Side-chain changes in a minibinder against a PqqD family protein

A helical phenylalanine, set among aliphatic side chains beside an exposed β-strand, distinguishes the binding site on this PqqD family protein from an Oscillospiraceae bacterium. All structures and outcomes here are predictions, with no affinity measurements behind them.

Target sequence: MRRKHMKRNENYILRQVADEYILVPLTSDFDFNGIIALNEVGKEIYDLLPQVASQEELIERLYATFDAPREEITADAEGFLAALREEKILLD

Starting 67-residue binder: MSKRIEELLEEFREEFKKYSDDPEFPEALTEFLLSILEYYEENGIGVEKISFENKPNMLKIEFDPED

Folding the sequences together gives this model.
Amino acid sequence: MRRKHMKRNENYILRQVADEYILVPLTSDFDFNGIIALNEVGKEIYDLLPQVASQEELIERLYATFDAPREEITADAEGFLAALREEKILLD
Amino acid sequence: MSKRIEELLEEFREEFKKYSDDPEFPEALTEFLLSILEYYEENGIGVEKISFENKPNMLKIEFDPED
Repeated sequence: MRRKHMKRNENYILRQVADEYILVPLTSDFDFNGIIALNEVGKEIYDLLPQVASQEELIERLYATFDAPREEITADAEGFLAALREEKILLD
Repeated sequence: MSKRIEELLEEFREEFKKYSDDPEFPEALTEFLLSILEYYEENGIGVEKISFENKPNMLKIEFDPED
């Protein structure tokens, strides 16, 4: 059985600007010239990606951290993960 | 720093105020963007404008090329 964690694109590096976090592409492999700023929640999710094997595990970790209904955490995580995939930050 | 880069950074400052209420974040991010734009200029990459897209828990900042 293959173990599989959610995988971040190694061609993005994380930098901190003031109290915010920025992903910077190291190469132009994805035809993207720019940067992506993450809020605090996005940074927490980004840090968890290599530690979880599935979206459900990610949601469980977030539910343990945030005082919010599980349905709201699920919808927020799903929306963010879709955005990360669109930008090629999260690789399946 | 060229006049074109200064114009792009001014547009960024005005647009970013719409996305964040942290008064120091726009200035710090502006300085970081300057270093990137100067790198692009040194490598012959022309930038026509800076575009913004607000997504769940992220702000995409894209440098649109000149024709």

That phenylalanine, target Phe80, meets binder Asn57 and Met58. The binder's second strand pairs with the target backbone from Asn33 to Ala37, its second helix covers target Val17, Ile22 and Ile35, and its Lys55 and Lys60 form salt bridges with target glutamates. Each candidate is made from, and compared with, the baseline, meaning the best design so far. Changes are always in the binder and carry forward only when a candidate becomes the baseline.

(1) Methionine in place of Glu62, with arginine in place of Phe63, ranks worse. The pose shifts: Met62 pairs with the backbone of target Ile35, previously the partner of binder Ile61, and Arg63 leaves target Asn33 for a salt bridge with Glu87. The strand appears to slip out of register.

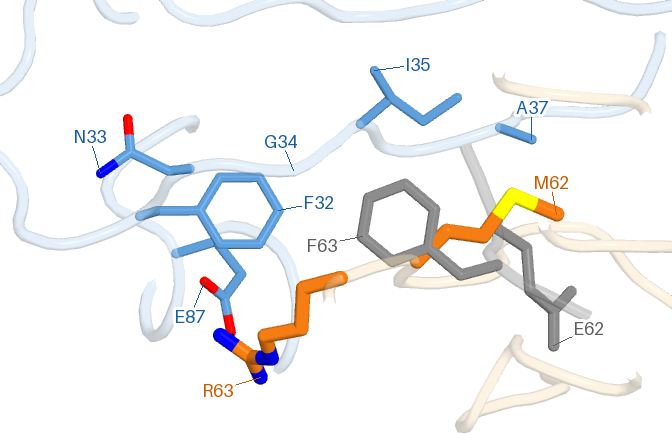
Met62 and Arg63 (orange) and the old side chains (gray, laid onto the new pose) are shown with target Phe32, Asn33, Ile35 and Glu87 (blue). Throughout, dashed lines are the polar contacts of just the one model drawn; the discussion ignores those that don't recur across predictions.

(2) Serine in place of both Lys55 and Asn57 is disfavored by the calculation. Position 55 loses its salt bridges to target Glu86 and Glu87, while position 57 keeps its hydrogen bonds to target Asn39 but loses Asp76 and Val41. Serine may be too short at either site.

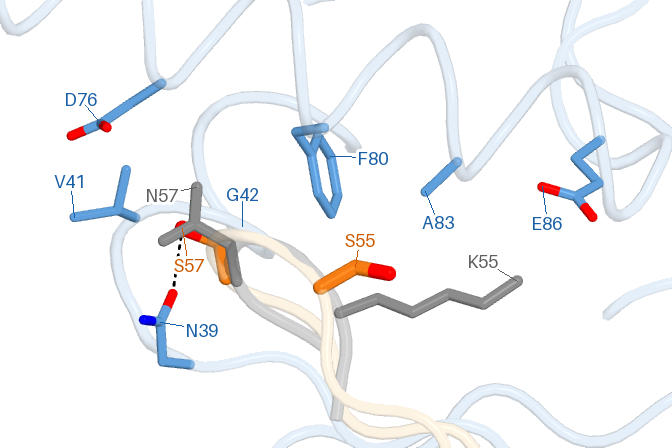
Ser55 and Ser57 are shown with target Asn39, Asp76, Phe80 and Glu86.

(3) Methionine in place of Phe32, with aspartate in place of Asn57, leaves predicted binding about the same. Met32 keeps target Ile22 and trades Arg15, Val24 and Ile35 for Val17. Asp57 faces the like charge of target Asp76, but its asparagine-like shape preserves contact with Asn39, Val41 and Phe80, which may explain the tolerance. Neither change is kept.

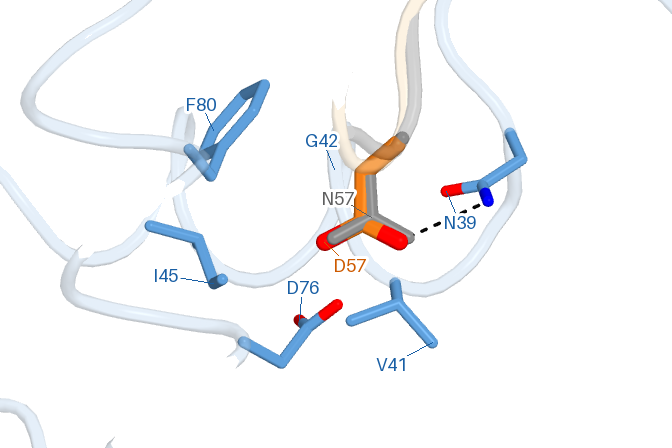
Asp57 is shown with target Asn39, Val41, Asp76 and Phe80.

(4) Asparagine in place of Ser20, with serine in place of Glu62, is predicted to stabilize the complex. Asn20 gives a previously unengaged loop position a hydrogen bond to target Glu20. Ser62 only grazes target Phe32, where glutamate rested, but removing a negative charge may suit this acidic target. This candidate becomes the baseline.

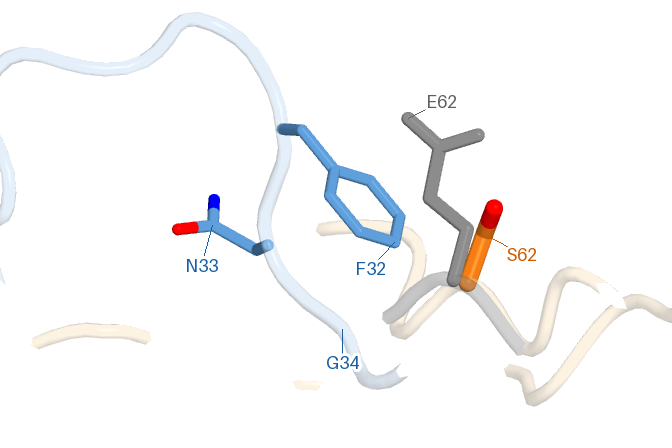
Ser62 is shown with target Phe32, Asn33 and Gly34.

(5) Glutamine in place of Tyr40, with leucine in place of Phe63, is favored by the calculation. Tyr40 lay against target Asn33 and bonded to the Gly34 backbone, whereas Gln40 hydrogen-bonds to Asn33. Leu63 keeps the strand pairing, gives up target Ile35 and adds a bond from its backbone to Asn33. Smaller side chains may fit this polar loop better, and both enter the baseline.

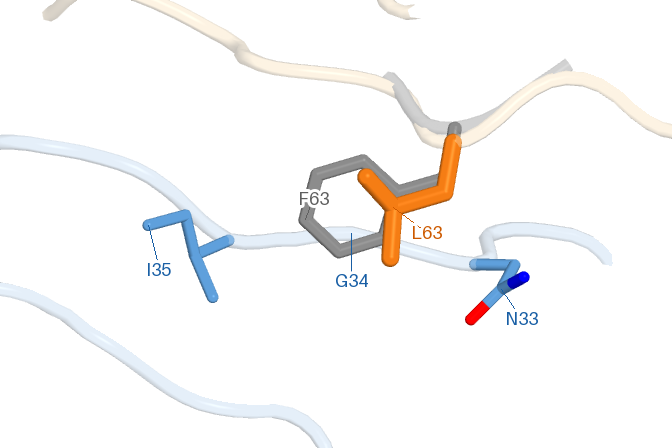
Leu63 is shown with target Asn33, Gly34 and Ile35.

(6) With tyrosine in place of Phe32 and alanine in place of Lys55, predicted binding is weaker. The more polar ring exchanges target Val24 for Arg15, and alanine cannot form the salt bridges to target Glu86 and Glu87. Either loss could be responsible.

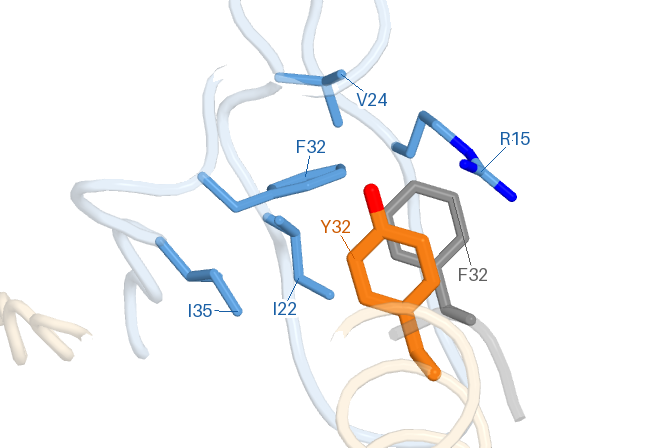
Tyr32 is shown with target Arg15, Ile22 and Val24.

(7) Phenylalanine in place of Leu29, with tyrosine in place of Gln40, ranks far worse. Phe29 touches target Ile22 and Ile35 as leucine did, but binder Leu33 and Ile61 lose their packing against Ile35, which suggests crowding. Tyr40 abandons the hydrogen bond to target Asn33 and lies against Phe30 and Phe32 of the target.

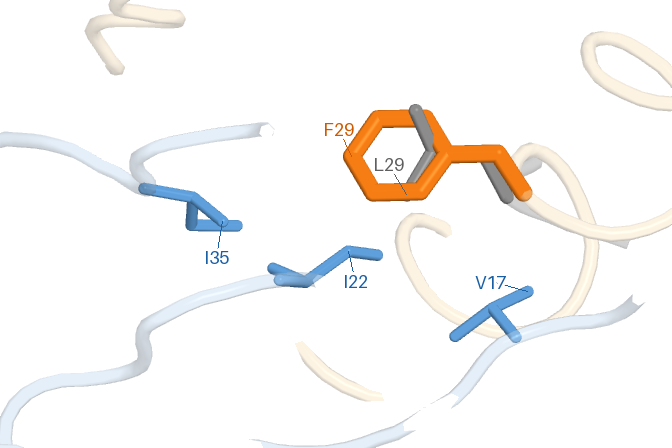
Phe29 is shown with target Val17, Ile22 and Ile35.

(8) Lysine in place of Glu6, with phenylalanine in place of Leu33, is computed to be unfavorable. Position 6 has no lasting target contact in either form, and position 33 meets target Ile35 in both. Contacts rearrange around target Val17 and Glu20 without clearly explaining the result.

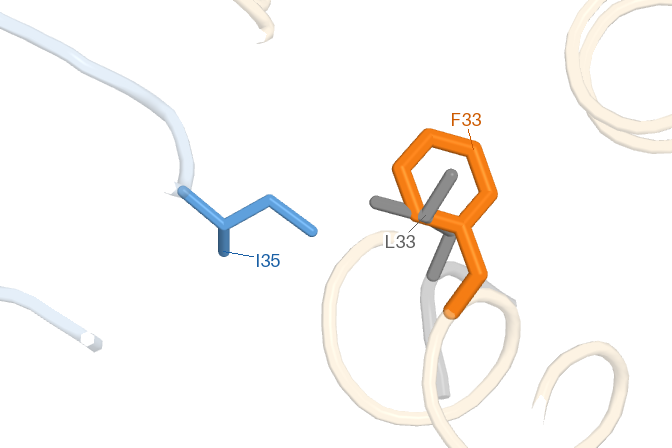
Phe33 is shown with target Ile35.

(9) Methionine in place of Asp22, with glutamine in place of Lys55, is computed to be about neutral. Met22 removes a negative charge near target Glu20 but finds no steady partner. Gln55 stays against target Ala83 without the salt bridges. A gain and a loss may cancel, and the baseline stands.

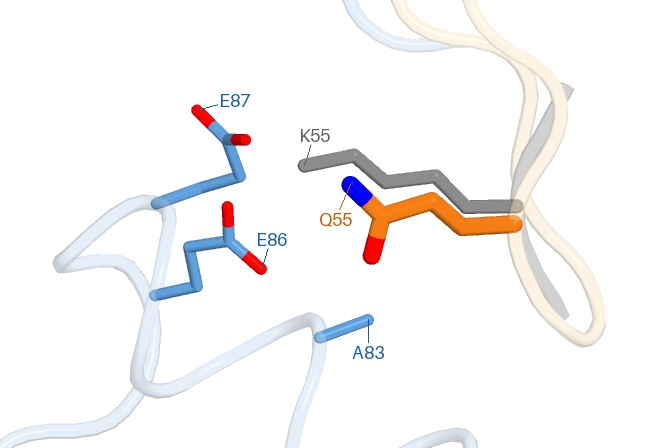
Gln55 is shown with target Ala83, Glu86 and Glu87.

(10) Glutamine in place of Asn57, with threonine in place of Ile61, is strongly disfavored, and the binder cannot be placed reliably. Judging from the old contacts, a longer amide may not fit between target Asn39 and Asp76, and threonine offers target Ile35 less hydrophobic surface.

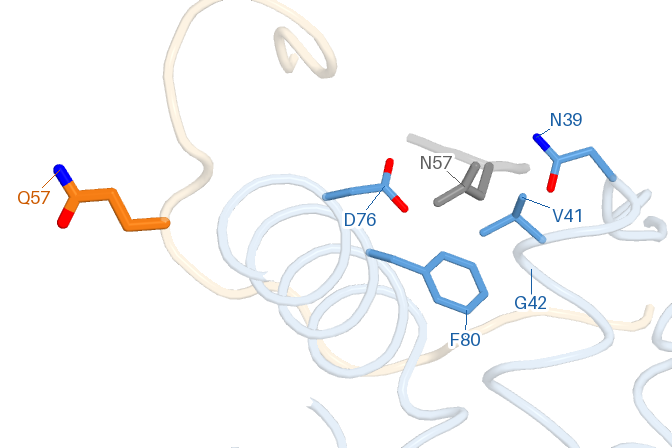
Gln57, laid onto the earlier pose, is shown with target Asn39, Asp76 and Phe80.

(11) Lysine in place of Pro56, with phenylalanine in place of Leu59, is predicted to destabilize the complex greatly. Lys56 gains a salt bridge to target Asp76, but binder Asn57 loses its hydrogen bond to that residue. Phe59 keeps only the backbone pairing with target Ala37. Lost proline rigidity or added aromatic bulk may outweigh the new charge pair.

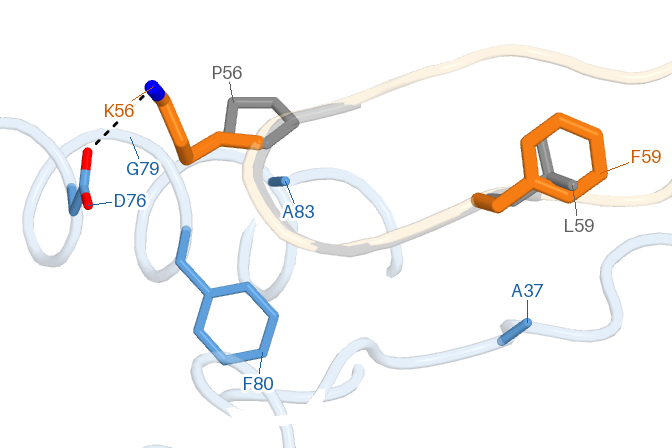
Lys56 and Phe59 are shown with target Ala37, Asp76 and Gly79.

(12) Isoleucine in place of Leu59, with glutamate in place of Leu63, ranks far worse. No dependable binding geometry emerges. Both leucines paired with the target backbone, at Ala37 and Asn33 respectively, so disruption of the strand is a plausible cause.

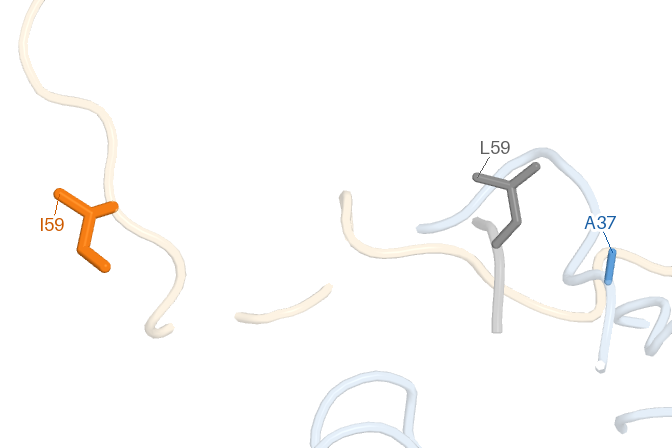
Ile59, laid onto the earlier pose, is shown with target Ala37.

(13) With isoleucine in place of Leu59 and leucine in place of Ile61, predicted binding is weaker. Pairing with target Ala37 and Ile35 survives and extends to Gly34, yet binder Leu29 and Leu33 lose touch with Ile35. Altered branching on the strand may displace the binder's helix.

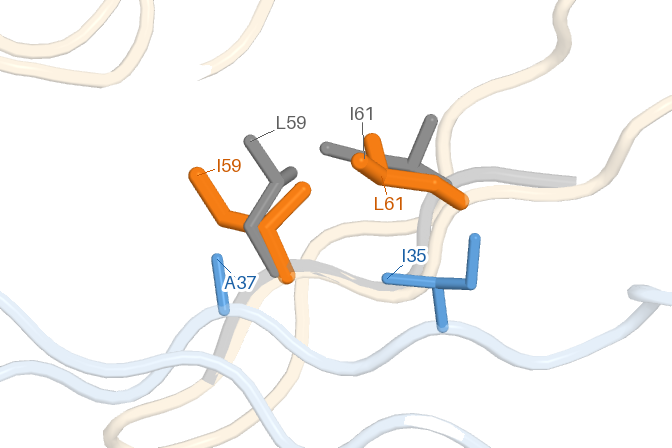
Ile59 and Leu61 are shown with target Ile35 and Ala37.

(14) Asparagine in place of Leu29, with isoleucine in place of Leu63, is computed to be highly unfavorable. Asn29 leaves target Ile22 and Ile35 for Glu20, probably uncovering part of that hydrophobic patch. Ile63 retains its hydrogen bonds to target Asn33 but no longer rests against it.

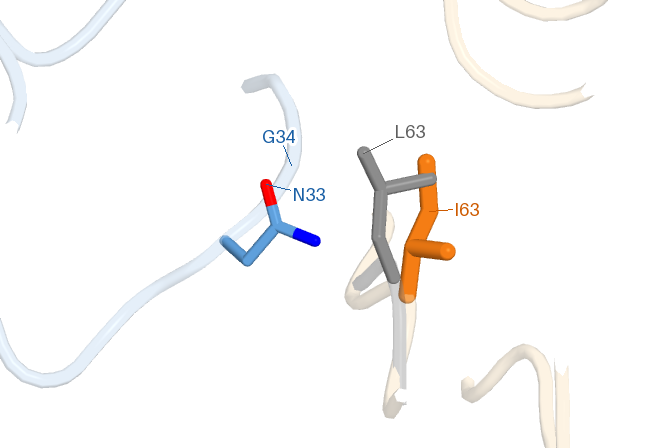
Ile63 is shown with target Asn33 and Gly34.

(15) With arginine in place of Lys55 and asparagine in place of Leu63, predicted binding is much weaker. The binder's placement is too uncertain to assign contacts. Arginine preserves the charge facing target Glu86 and Glu87, so losing leucine beside target Asn33 and Gly34 is a possible, though not isolated, cause.

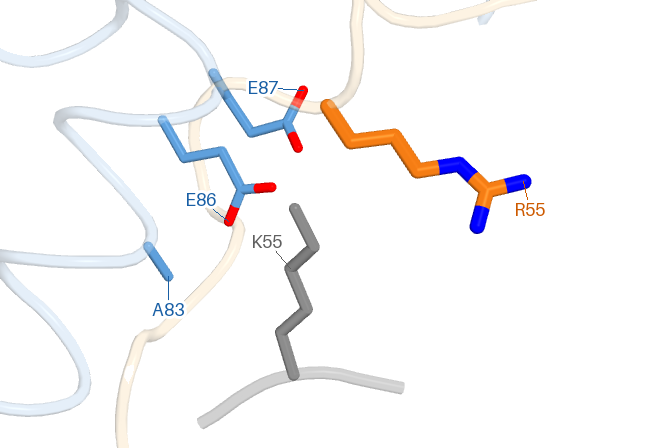
Arg55, laid onto the earlier pose, is shown with target Ala83, Glu86 and Glu87.

(16) Leucine in place of Phe25, with glutamate in place of Lys60, is disfavored by the calculation. Leu25 loses the ring's contacts with target Val17, Glu20 and Ala37. Glu60 turns a salt bridge with target Glu87 into a meeting of like charges. Both plausibly contribute.

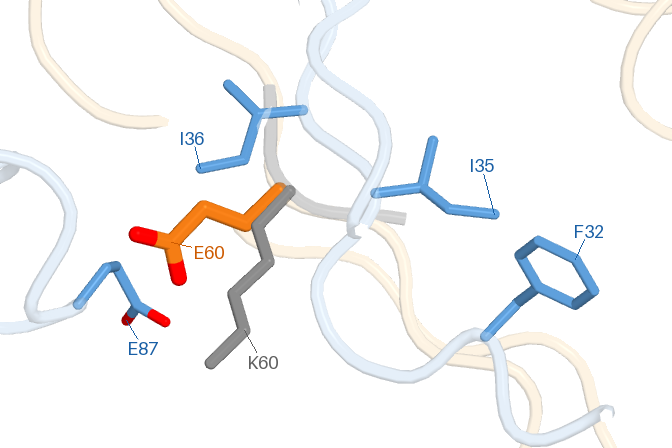
Glu60 is shown with target Phe32, Ile36 and Glu87.

(17) Asparagine in place of Asp22, with lysine in place of Pro65, ranks better. Where aspartate faced a like charge, the neutral amide hydrogen-bonds to target Glu20 and the Ala18 backbone. Lys65 bonds to target Asn33 and the backbone of target Phe32, whereas proline had no steady partner. The binder's second helix also gathers against that phenylalanine. Both changes join the baseline.

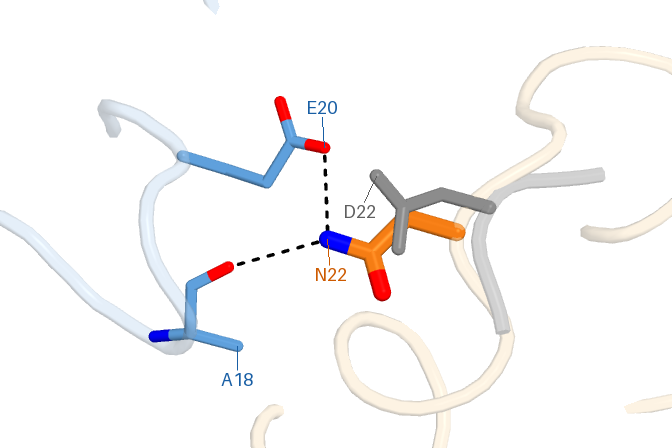
Asn22 is shown with target Ala18 and Glu20.

(18) Phenylalanine in place of Met58, with tyrosine in place of Leu63, is predicted to destabilize the complex severely. Phe58 keeps target Ile36, Phe80, Ala83 and Leu84 and adds Leu38 and Glu87, while Tyr63 adds target Gly34. However, binder Asn22 loses its hydrogen bonds to the target. The larger rings may tilt the binder, making the extra contacts a sign of crowding.

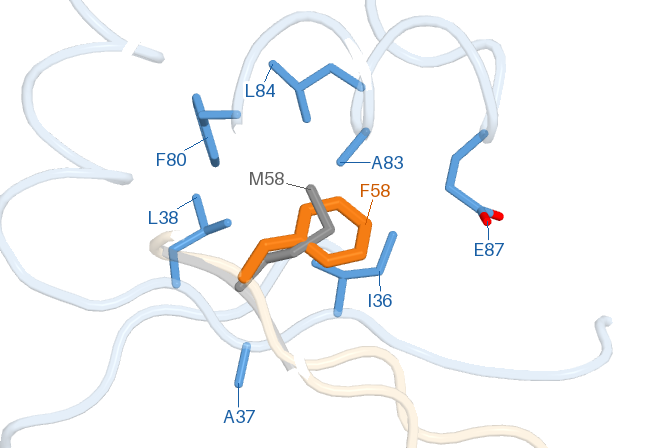
Phe58 is shown with target Ile36, Leu38, Phe80 and Leu84.

Candidate 17 is the best design overall. It carries Asn20, Asn22, Gln40, Ser62, Leu63 and Lys65, ranks far better than the start and has a confidently predicted interface.

Final binder: MSKRIEELLEEFREEFKKYNDNPEFPEALTEFLLSILEYQEENGIGVEKISFENKPNMLKISLDKED

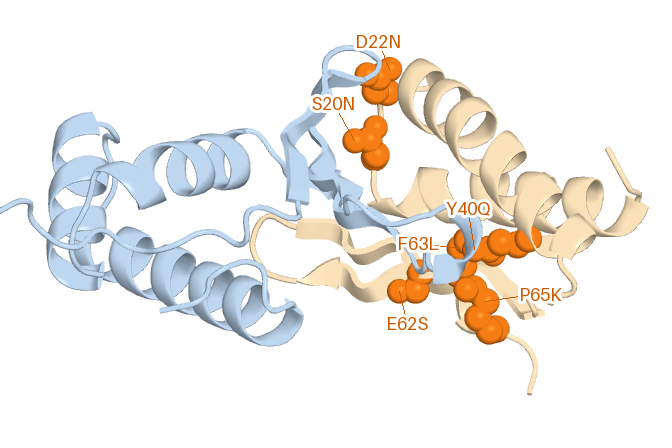
The final complex is shown with the target pale blue, the binder pale orange and side chains that differ from the start as orange spheres.

Because the changes come in pairs, preferences at single positions are inferences. The predictions favor a binder strand paired along target Asn33 to Asn39, with a compact polar residue at binder position 57, flexible Met58 against target Phe80, and aliphatic Leu59, Ile61 and Leu63. On the binder's helix, they favor hydrophobic Phe25, Leu29 and Phe32 over target Ile22, Val24 and Ile35.

Around this core, the predictions favor neutral amides near target Glu20, hydrogen-bond donors at binder positions 40 and 65 for the loop around target Asn33, and lysines facing target Glu86 and Glu87, although glutamine at binder position 55 is tolerated in one pairing. They argue against an acid at binder position 60, a polar residue at 29, departures from leucine at 63, altered branching along the strand, and aromatic bulk at 29, 33, 58 or 59, even where it adds contacts.